# Designing a nanobody against a type I restriction specificity protein

The target is a bacterial type I restriction modification DNA specificity domain-containing protein.

Target sequence: MKLIPQKKFFNYFEYLMKKSEDFILFKDLFNIRAGNYLYSNAYQEGITPYITASNKNNGINSRIDLKPEFSKNSITTEKINCTVFYQAENYCASSDINIFNPKFKFNYKIGLFIATVINFNENFRWNYGRQSRVGDSNKIKIKLPIKGNELGPVINIDKLYHREGYIPDFEFMENYIDSLPYGDLLAEIL

Starting nanobody, numbered sequentially like the target: QVQLQESGGGLVQAGGSLRLSCAASRSLDGAFSVNWYRQPPGMQRELVATIYFGGRIDYADSVKGRFTISRDRARNTVYLQMNSLKPEDTGVYYCNANAPSPSGGYFVNYWGQGTQVTVSS

Folding the sequences together gives this model.
Amino acid sequence: MKLIPQKKFFNYFEYLMKKSEDFILFKDLFNIRAGNYLYSNAYQEGITPYITASNKNNGINSRIDLKPEFSKNSITTEKINCTVFYQAENYCASSDINIFNPKFKFNYKIGLFIATVINFNENFRWNYGRQSRVGDSNKIKIKLPIKGNELGPVINIDKLYHREGYIPDFEFMENYIDSLPYGDLLAEIL
Amino acid sequence: QVQLQESGGGLVQAGGSLRLSCAASRSLDGAFSVNWYRQPPGMQRELVATIYFGGRIDYADSVKGRFTISRDRARNTVYLQMNSLKPEDTGVYYCNANAPSPSGGYFVNYWGQGTQVTVSS
């Protein structure tokens, strides 16, 4: 599913994030793997989403009769337009799709935030395109809001997410989704 | 850095009204959200009302229809109008703002020190 953020909220958020000089590597948040291409003669119509390089219908090209290969509550990116979708169903995905399986406590709000903000983030699309060309998805970077207080950024001594110890502000991400006009409806559907 | 100061608490009989004020040391125009929380005696702090950036307002179910959050941008003040008060509304009320850090790049939760509301039967 892909949210279309209100332009006013997105412009304000993007402006604030441009002041941040720090990036978090996707490999520190997600395990990344490619999908497996399925020829059309290998399946029939069924219930399993088959995700391909489509900008529509949450990336679902068709529904097929095969067992899902990839778990729901994950993010898919397609390599051509760098479009990012949150996946609410178990699925199959073609080789043009990267699957990002989260390494942390992850919910649909955090997934929708990451997918939505990244889809409209010029800096991510530039960096993703460059890393995809060289074939090294472990170098994909993203700017995320970080946790902080009146004294400064909150530091994780184990440096789980960032070499400087910054921690993504997952609570802010959830609150951002809740602030959108459709937030209550999304909780009902997902 | 933002300093928040609540006022307007006190003792009131059930069915009565109070208006809480939260004065901010700086404009809250850049805040992502401005919130009222309360902490009933012996219980955890709970969210009561929120104004989000862009104007959306949410209330806890327990106060819908009785409480109204508002703001006066010129005075850098947020209000909580509390009507039809019940003994269950007793607690310490805190103002909170989620606003950009002074250095930029992230948001910070700023808290006031709280004001006591006691609703007697």

All structures and binding outcomes here are computed predictions, and none comes from an experiment.

## Step 1: F32W and R56F

What happens with larger or new aromatic rings in CDR1 and CDR2?

Prediction: The pair is expected to destabilize the complex greatly, and no reliable pose emerges. The binder's Phe32 originally lies against the target's Phe172, Asn175, Tyr176 and Ser179. Arg56 hydrogen-bonds to the target's Leu180 backbone and forms a salt bridge with Asp184. Tryptophan may crowd the first site, and phenylalanine cannot supply either polar interaction.

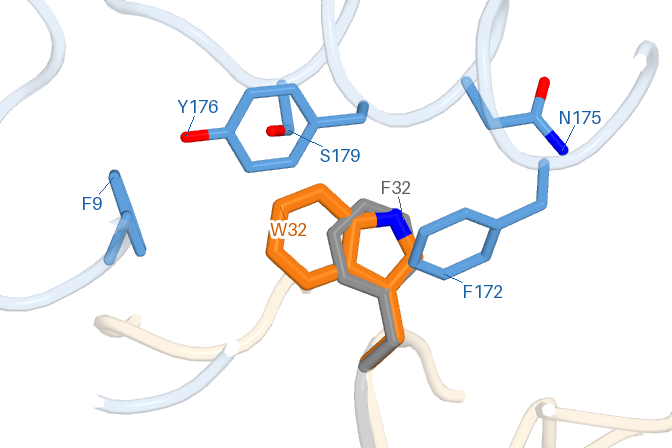
F32W overlaid on the earlier pose near Phe172 and Tyr176, with the old side chain gray, the new one orange and target residues blue. These views use one predicted model apiece and draw its polar contacts as dashes; the description keeps to bonds found in a majority of the models.

## Step 2: F53M and V108I

Can one hydrophobic side chain stand in for another in CDR2 and CDR3?

Prediction: This variant underperforms in silico. Met53 keeps the old ring's contacts with the target's Phe9 and Tyr12 but loses Lys8, while Ile108 meets the target's Asn149 and Glu150 just as valine does. The binder also loses Gly30's backbone hydrogen bond to target Tyr12 and Pro100's packing against target Leu16, suggesting that neighboring loops shift.

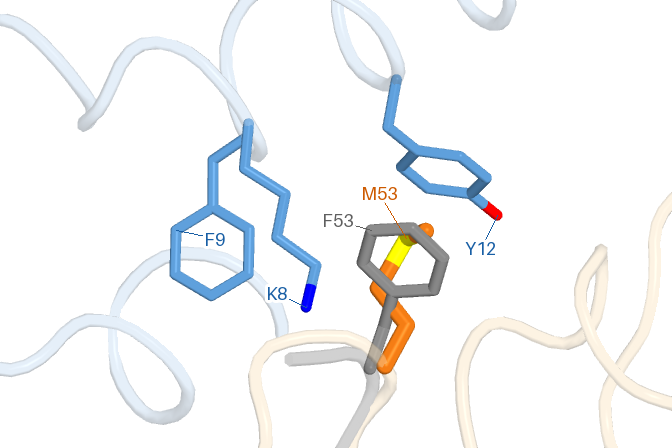
F53M beside target Lys8, Phe9 and Tyr12.

## Step 3: G54A and Y106L

What about an added methyl in CDR2 and one ring fewer in CDR3?

Prediction: These mutations badly underperform in silico, leaving the binding pose uncertain. Gly54 only grazes the target's Phe9, but Tyr106 spreads across the target's Ile146, Gly148, Gly152 and Pro153. A flat ring suits a loop rich in glycine and proline, and leucine may cover it poorly.

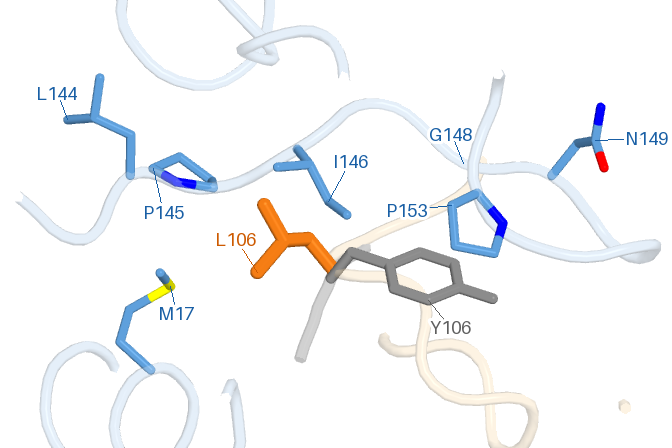
Y106L overlaid on the earlier pose near target Ile146, Gly148 and Pro153.

## Step 4: G30W and Y106S

How does the nanobody fare with more bulk in CDR1 and less in CDR3?

Prediction: It falls far behind in silico, with no dependable pose. Serine is too small to replace Tyr106's broad contact. Tryptophan could also disturb the backbone geometry that lets Gly30 bond to the target's Tyr12.

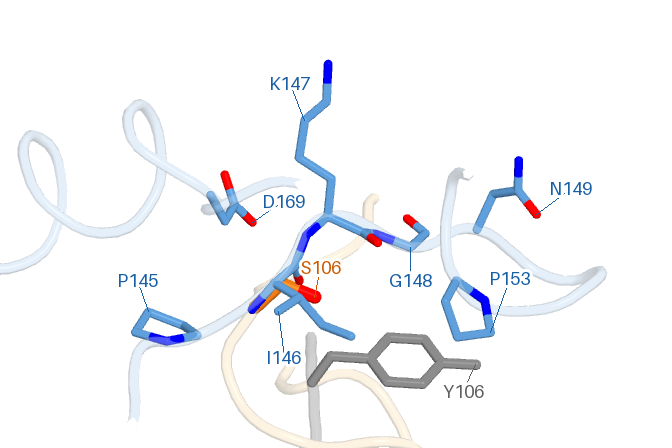
Y106S overlaid on the earlier pose near target Ile146, Gly148 and Pro153.

## Step 5: R56L and G105L

What do leucines do in CDR2 and CDR3?

Prediction: They are predicted to destabilize the complex severely, and its arrangement is unresolved. Leu56 has no charge to offer the target's Asp184. Gly105 sits at the edge of contact with the target's Leu16, Met17 and Ser20, where a branched side chain may not fit.

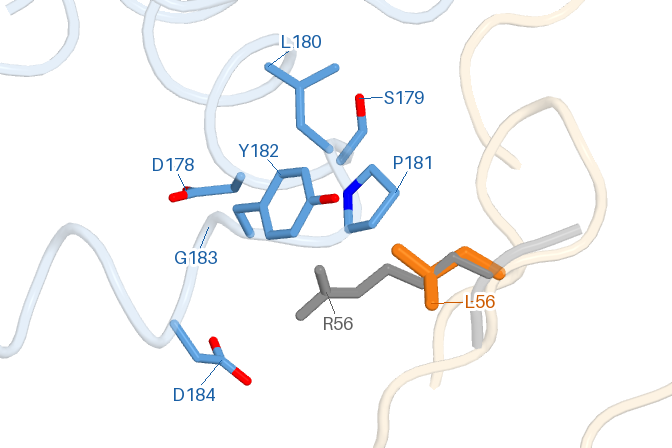
R56L overlaid on the earlier pose near target Leu180 and Asp184.

## Step 6: F32G and N98I

Can a hydrophobic side chain in CDR3 replace one in CDR1?

Prediction: The variant greatly underperforms in silico and has no trustworthy pose. Glycine removes the ring that rests on the target's Phe172 and Tyr176. The binder's Asn98 only brushes Phe172, so isoleucine there is probably ill placed to compensate.

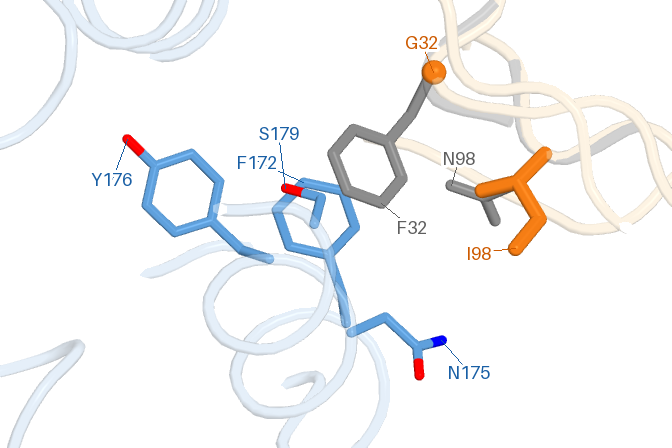
F32G and N98I overlaid on the earlier pose near target Phe172 and Tyr176.

## Step 7: R56K and F107S

What follows from lysine in CDR2 and serine in CDR3?

Prediction: A large destabilization is computed, without a settled pose. Lysine preserves the positive charge at 56. Serine, however, removes the ring that nestles among the target's Tyr12, Leu16 and Phe172, plausibly leaving that hydrophobic patch uncovered.

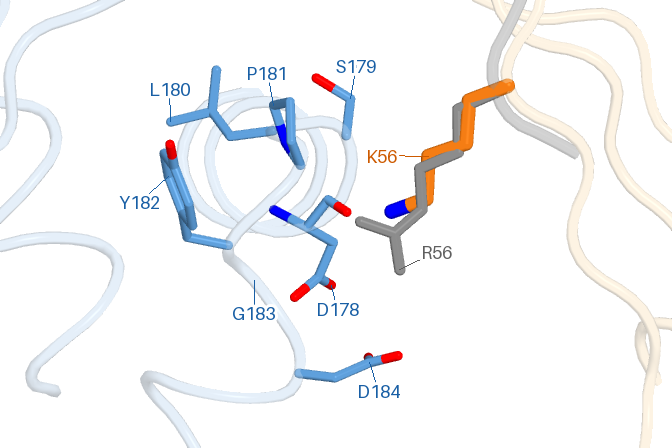
R56K overlaid on the earlier pose near target Asp178, Leu180 and Asp184.

## Step 8: R56I and Y106R

What if CDR2 gives up an arginine and CDR3 gains one?

Prediction: This design also underperforms by a wide margin in silico, and its placement is uncertain. Isoleucine cannot form Arg56's salt bridge, while Arg106 brings a charge to the largely nonpolar surface around the target's Ile146 and Pro153. Either could be responsible.

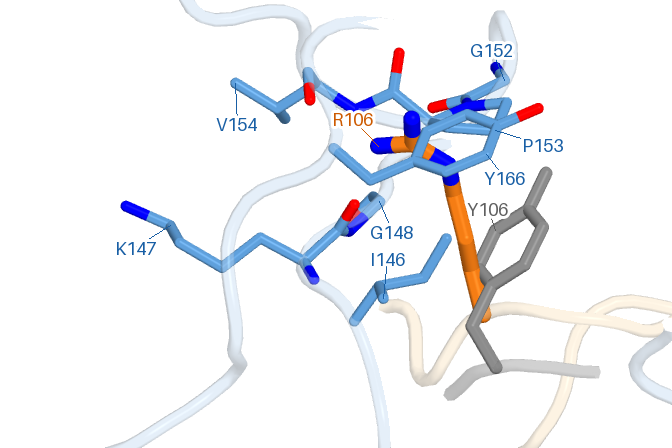
Y106R overlaid on the earlier pose near target Ile146, Gly152 and Pro153.

## Step 9: R56K and F107M

How does lysine in CDR2 combine with methionine in CDR3?

Prediction: The pair is predicted to stabilize the complex and becomes the best design so far. Lys56 hydrogen-bonds to the backbone of the target's Asp178 and Leu180 and lies against Ser179, though the salt bridge is absent here. The binder's Tyr52 also reaches Asp178. Met107 gives up the target's Tyr12 but still covers Leu16 and Phe172.

This design differs from step 7 only at 107, so methionine clearly serves better than serine there, probably through hydrophobic packing. Which mutation drives the gain over the start remains open.

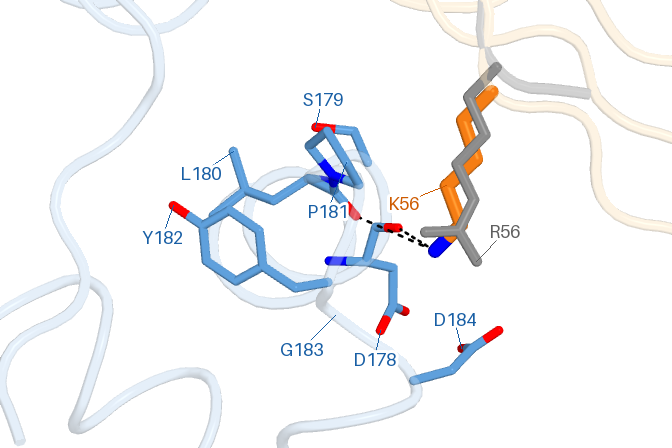
R56K beside target Asp178, Ser179, Leu180 and Asp184.

## Step 10: K56G and G105N

With Lys56 and Met107 carried forward, what does trading a side chain in CDR2 for one in CDR3 achieve?

Prediction: The trade underperforms the best design so far in silico. Asn105 adds a hydrogen bond to the target's Glu21, where glycine has only glancing contacts nearby. But Gly56 has no lasting contact, and Tyr52 loses the target's Asp178. One new bond apparently cannot repay those losses.

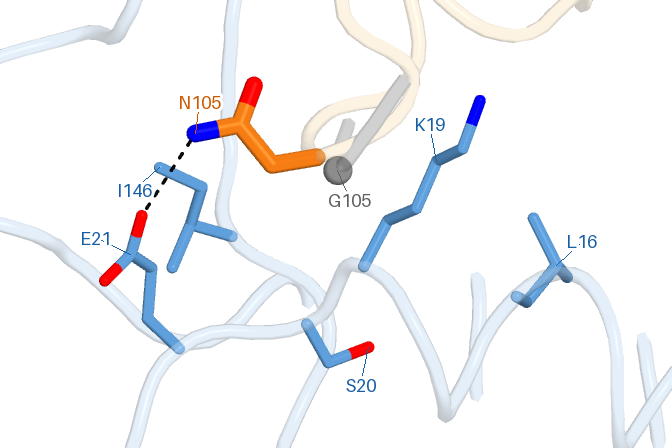
G105N beside target Lys19, Ser20 and Glu21.

## Step 11: G30D and G54T

What happens when glycines in CDR1 and CDR2 become small polar residues?

Prediction: This variant outperforms in silico, making it the best design so far. Asp30 retains the backbone bond to the target's Tyr12 and adds both a hydrogen bond and packing with Tyr15. Gly54 merely skims the target's Lys8 and Phe9, whereas Thr54 rests against Ser179 and bonds to its backbone.

In CDR3, Pro102 and Gly105 gain backbone hydrogen bonds to the target's Lys19 and Leu16, respectively. The nanobody seems to seat more snugly, though neither mutation can take sole credit.

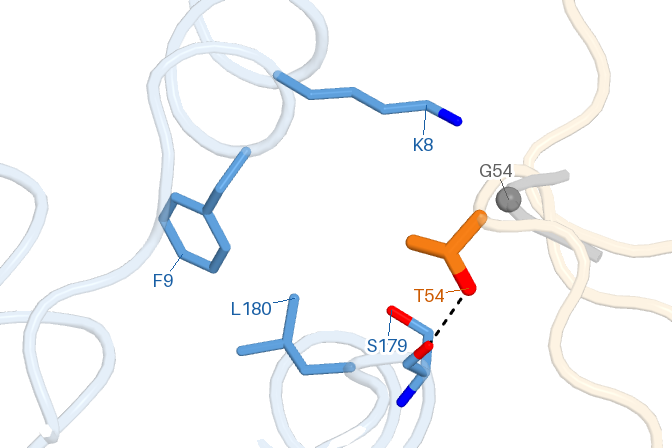
G54T beside target Lys8, Phe9 and Ser179.

## Step 12: S103T and Y106T

With Asp30 and Thr54 also kept, how do two threonines fare in CDR3?

Prediction: They are expected to destabilize the complex sharply. Thr103 loses serine's faint contact with the target's Lys19. Thr106 still meets the target's Ile146 and Gly148 but no longer reaches Gly152 or Pro153, again suggesting that tyrosine's breadth matters.

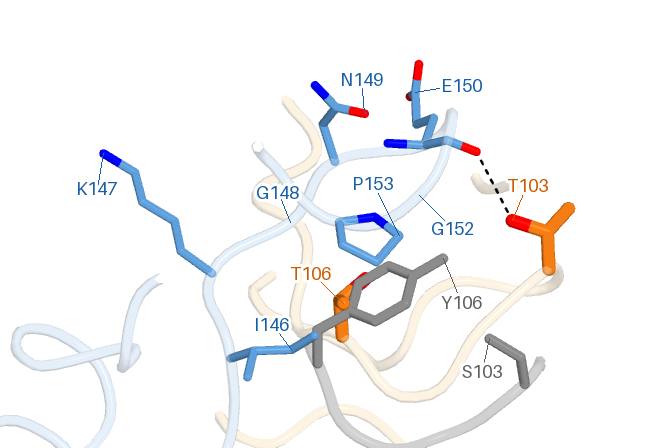
Y106T and S103T with target Ile146, Gly148, Gly152 and Pro153.

## Step 13: A31G and T54S

Does it matter if CDR1 and CDR2 each shed a methyl group?

Prediction: Yes, the design underperforms in silico. Position 31 hardly contacts the target's Tyr12 either way. Ser54 lies against the target's Phe9 and loses both interactions with Ser179, so threonine's methyl may help aim its hydroxyl. The binder's Asp30, Phe32 and Phe53 also lose contacts with the target's Tyr15, Tyr12 and Tyr176, respectively.

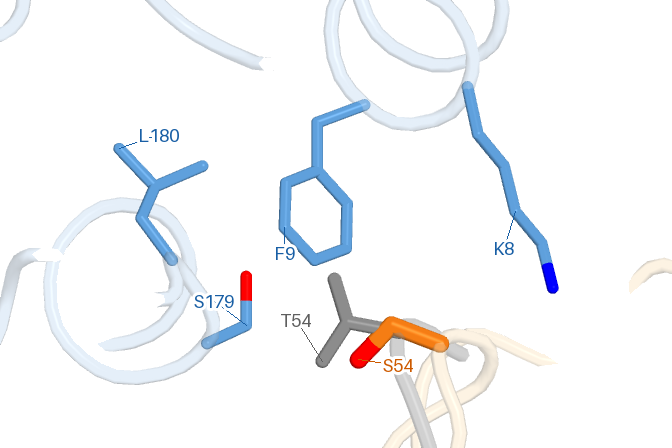
T54S beside target Phe9 and Ser179.

## Step 14: Y52H and G104D

What comes of histidine in CDR2 and an acid in CDR3?

Prediction: The computed complex is strongly destabilized. His52 meets the target's Ser179 as tyrosine does, but Asp104 loses glycine's light touch on target Leu16. The backbone bonds from Pro102 to target Lys19 and Gly105 to Leu16 disappear, as does Phe32's contact with Ser179. Replacing the flexible glycine may reshape CDR3.

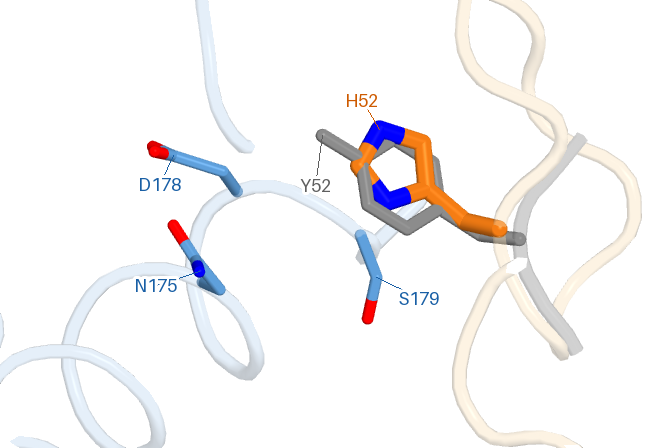
Y52H beside target Asn175, Asp178 and Ser179.

## Step 15: Y52L and P100V

Can branched aliphatic residues replace rings in CDR2 and CDR3?

Prediction: The variant trails far behind in silico. Leu52 retains contact with the target's Ser179, while Val100 keeps target Tyr15 but exchanges Leu16 for Lys19. Gly105 gains a backbone bond to Lys19, yet Phe32, Thr54 and Lys56 lose hydrogen bonds to the target's Tyr12, Ser179 and Asp178, respectively. Proline's rigidity may help keep the loops aligned.

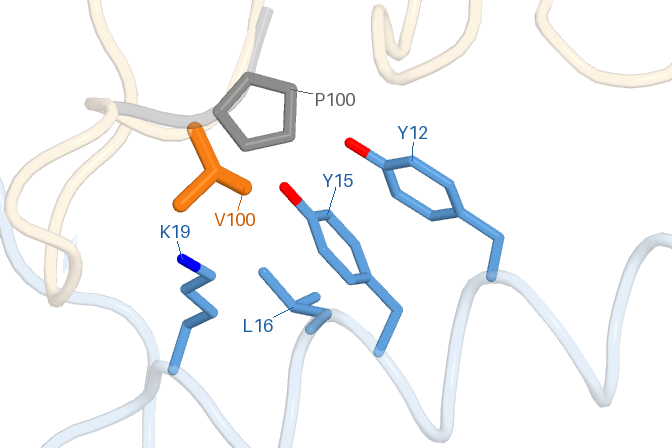
P100V beside target Tyr15, Leu16 and Lys19.

## Step 16: F32W and G105D

How does tryptophan in CDR1 fare alongside aspartate in CDR3?

Prediction: A major destabilization is predicted, with no convincing pose. In the best design so far, Phe32 packs against the target's Tyr12 as well as its original partners, and Gly105 forms backbone bonds with the target's Leu16 and Ile146. Both sites may be short of room, although Trp32 is never tested alone.

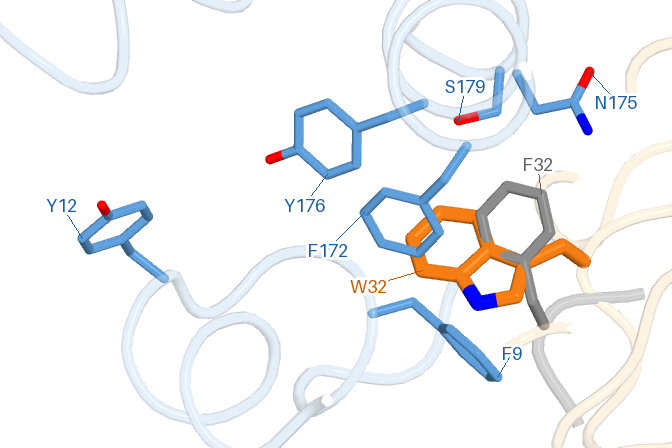
F32W beside target Tyr12, Phe172 and Tyr176.

## Step 17: F32N and F53Y

What if phenylalanines in CDR1 and CDR2 become more polar?

Prediction: The design heavily underperforms in silico, and its pose cannot be trusted. Asparagine offers little of Phe32's nonpolar surface. Phe53 now sits against the target's Tyr12 and Tyr176, where an added hydroxyl might be buried without a partner.

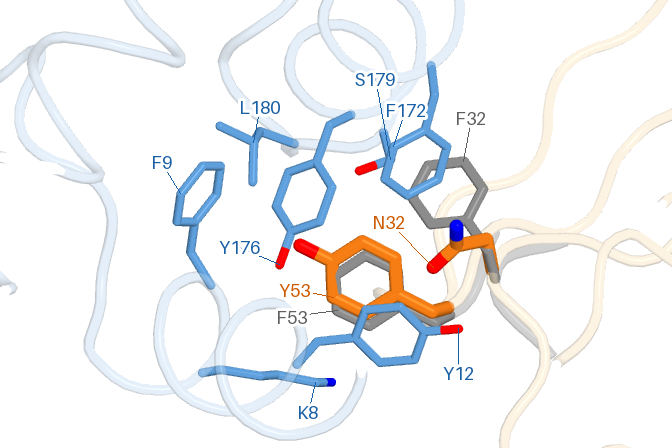
F32N and F53Y overlaid on the earlier pose near target Tyr12, Phe172 and Tyr176.

## Step 18: Y52T and P102I

What do β-branched residues do in CDR2 and CDR3?

Prediction: The variant performs about equally in silico and is not carried forward. Thr52 still lies against the target's Ser179, and Ile102 preserves the backbone bond to target Lys19. Neither contact seems to require the original ring.

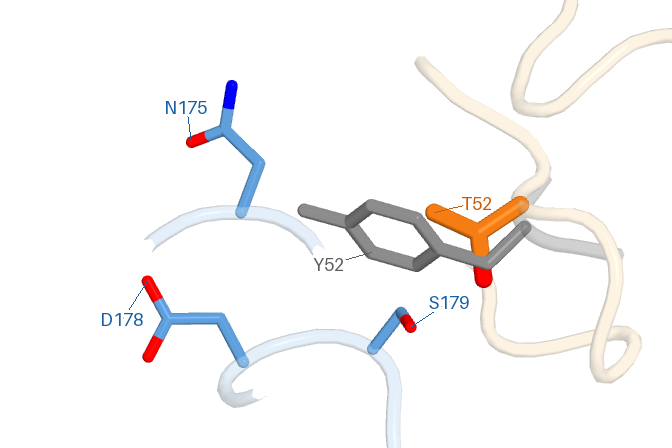
Y52T beside target Asn175, Asp178 and Ser179.

## The resulting design

The best design overall comes from step 11 and carries G30D, G54T, R56K and F107M. It far outperforms the start in silico, with a confidently modelled interface.

Final sequence: QVQLQESGGGLVQAGGSLRLSCAASRSLDDAFSVNWYRQPPGMQRELVATIYFTGKIDYADSVKGRFTISRDRARNTVYLQMNSLKPEDTGVYYCNANAPSPSGGYMVNYWGQGTQVTVSS

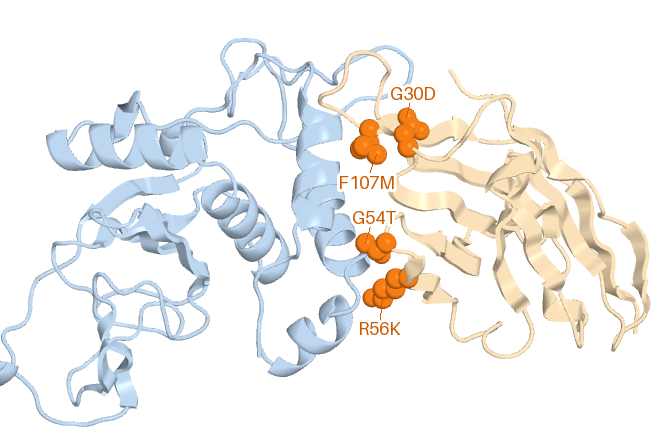
The whole final complex, with the target pale blue, the binder pale orange and the mutated side chains as orange spheres.

## What this target wants from a binder

Because the mutations come in pairs, most single-position preferences are inferences. The predictions favor a hydrophobic center: Phe32 and Phe53 against the target's Tyr12 and Tyr176, Met107 on target Leu16 and Phe172, and Pro100 on target Tyr15 and Leu16. The broad ring of Tyr106 covers the target's loop from Ile146 to Pro153, with Val108 alongside.

Around this center they favor polar side chains: Asp30 for the target's Tyr15, Thr54 for its Ser179, and Lys56 for its Asp178 backbone and Asp184. That last salt bridge appears in the final model, although the binder's Asp58 sits near the same negative charge.

The predictions disfavor replacing Phe32 or Tyr106, putting serine at 107, removing the charge at 56, or adding side chains at Gly104 and Gly105. Position 102, which binds through its backbone, looks more forgiving, as does position 52 with threonine.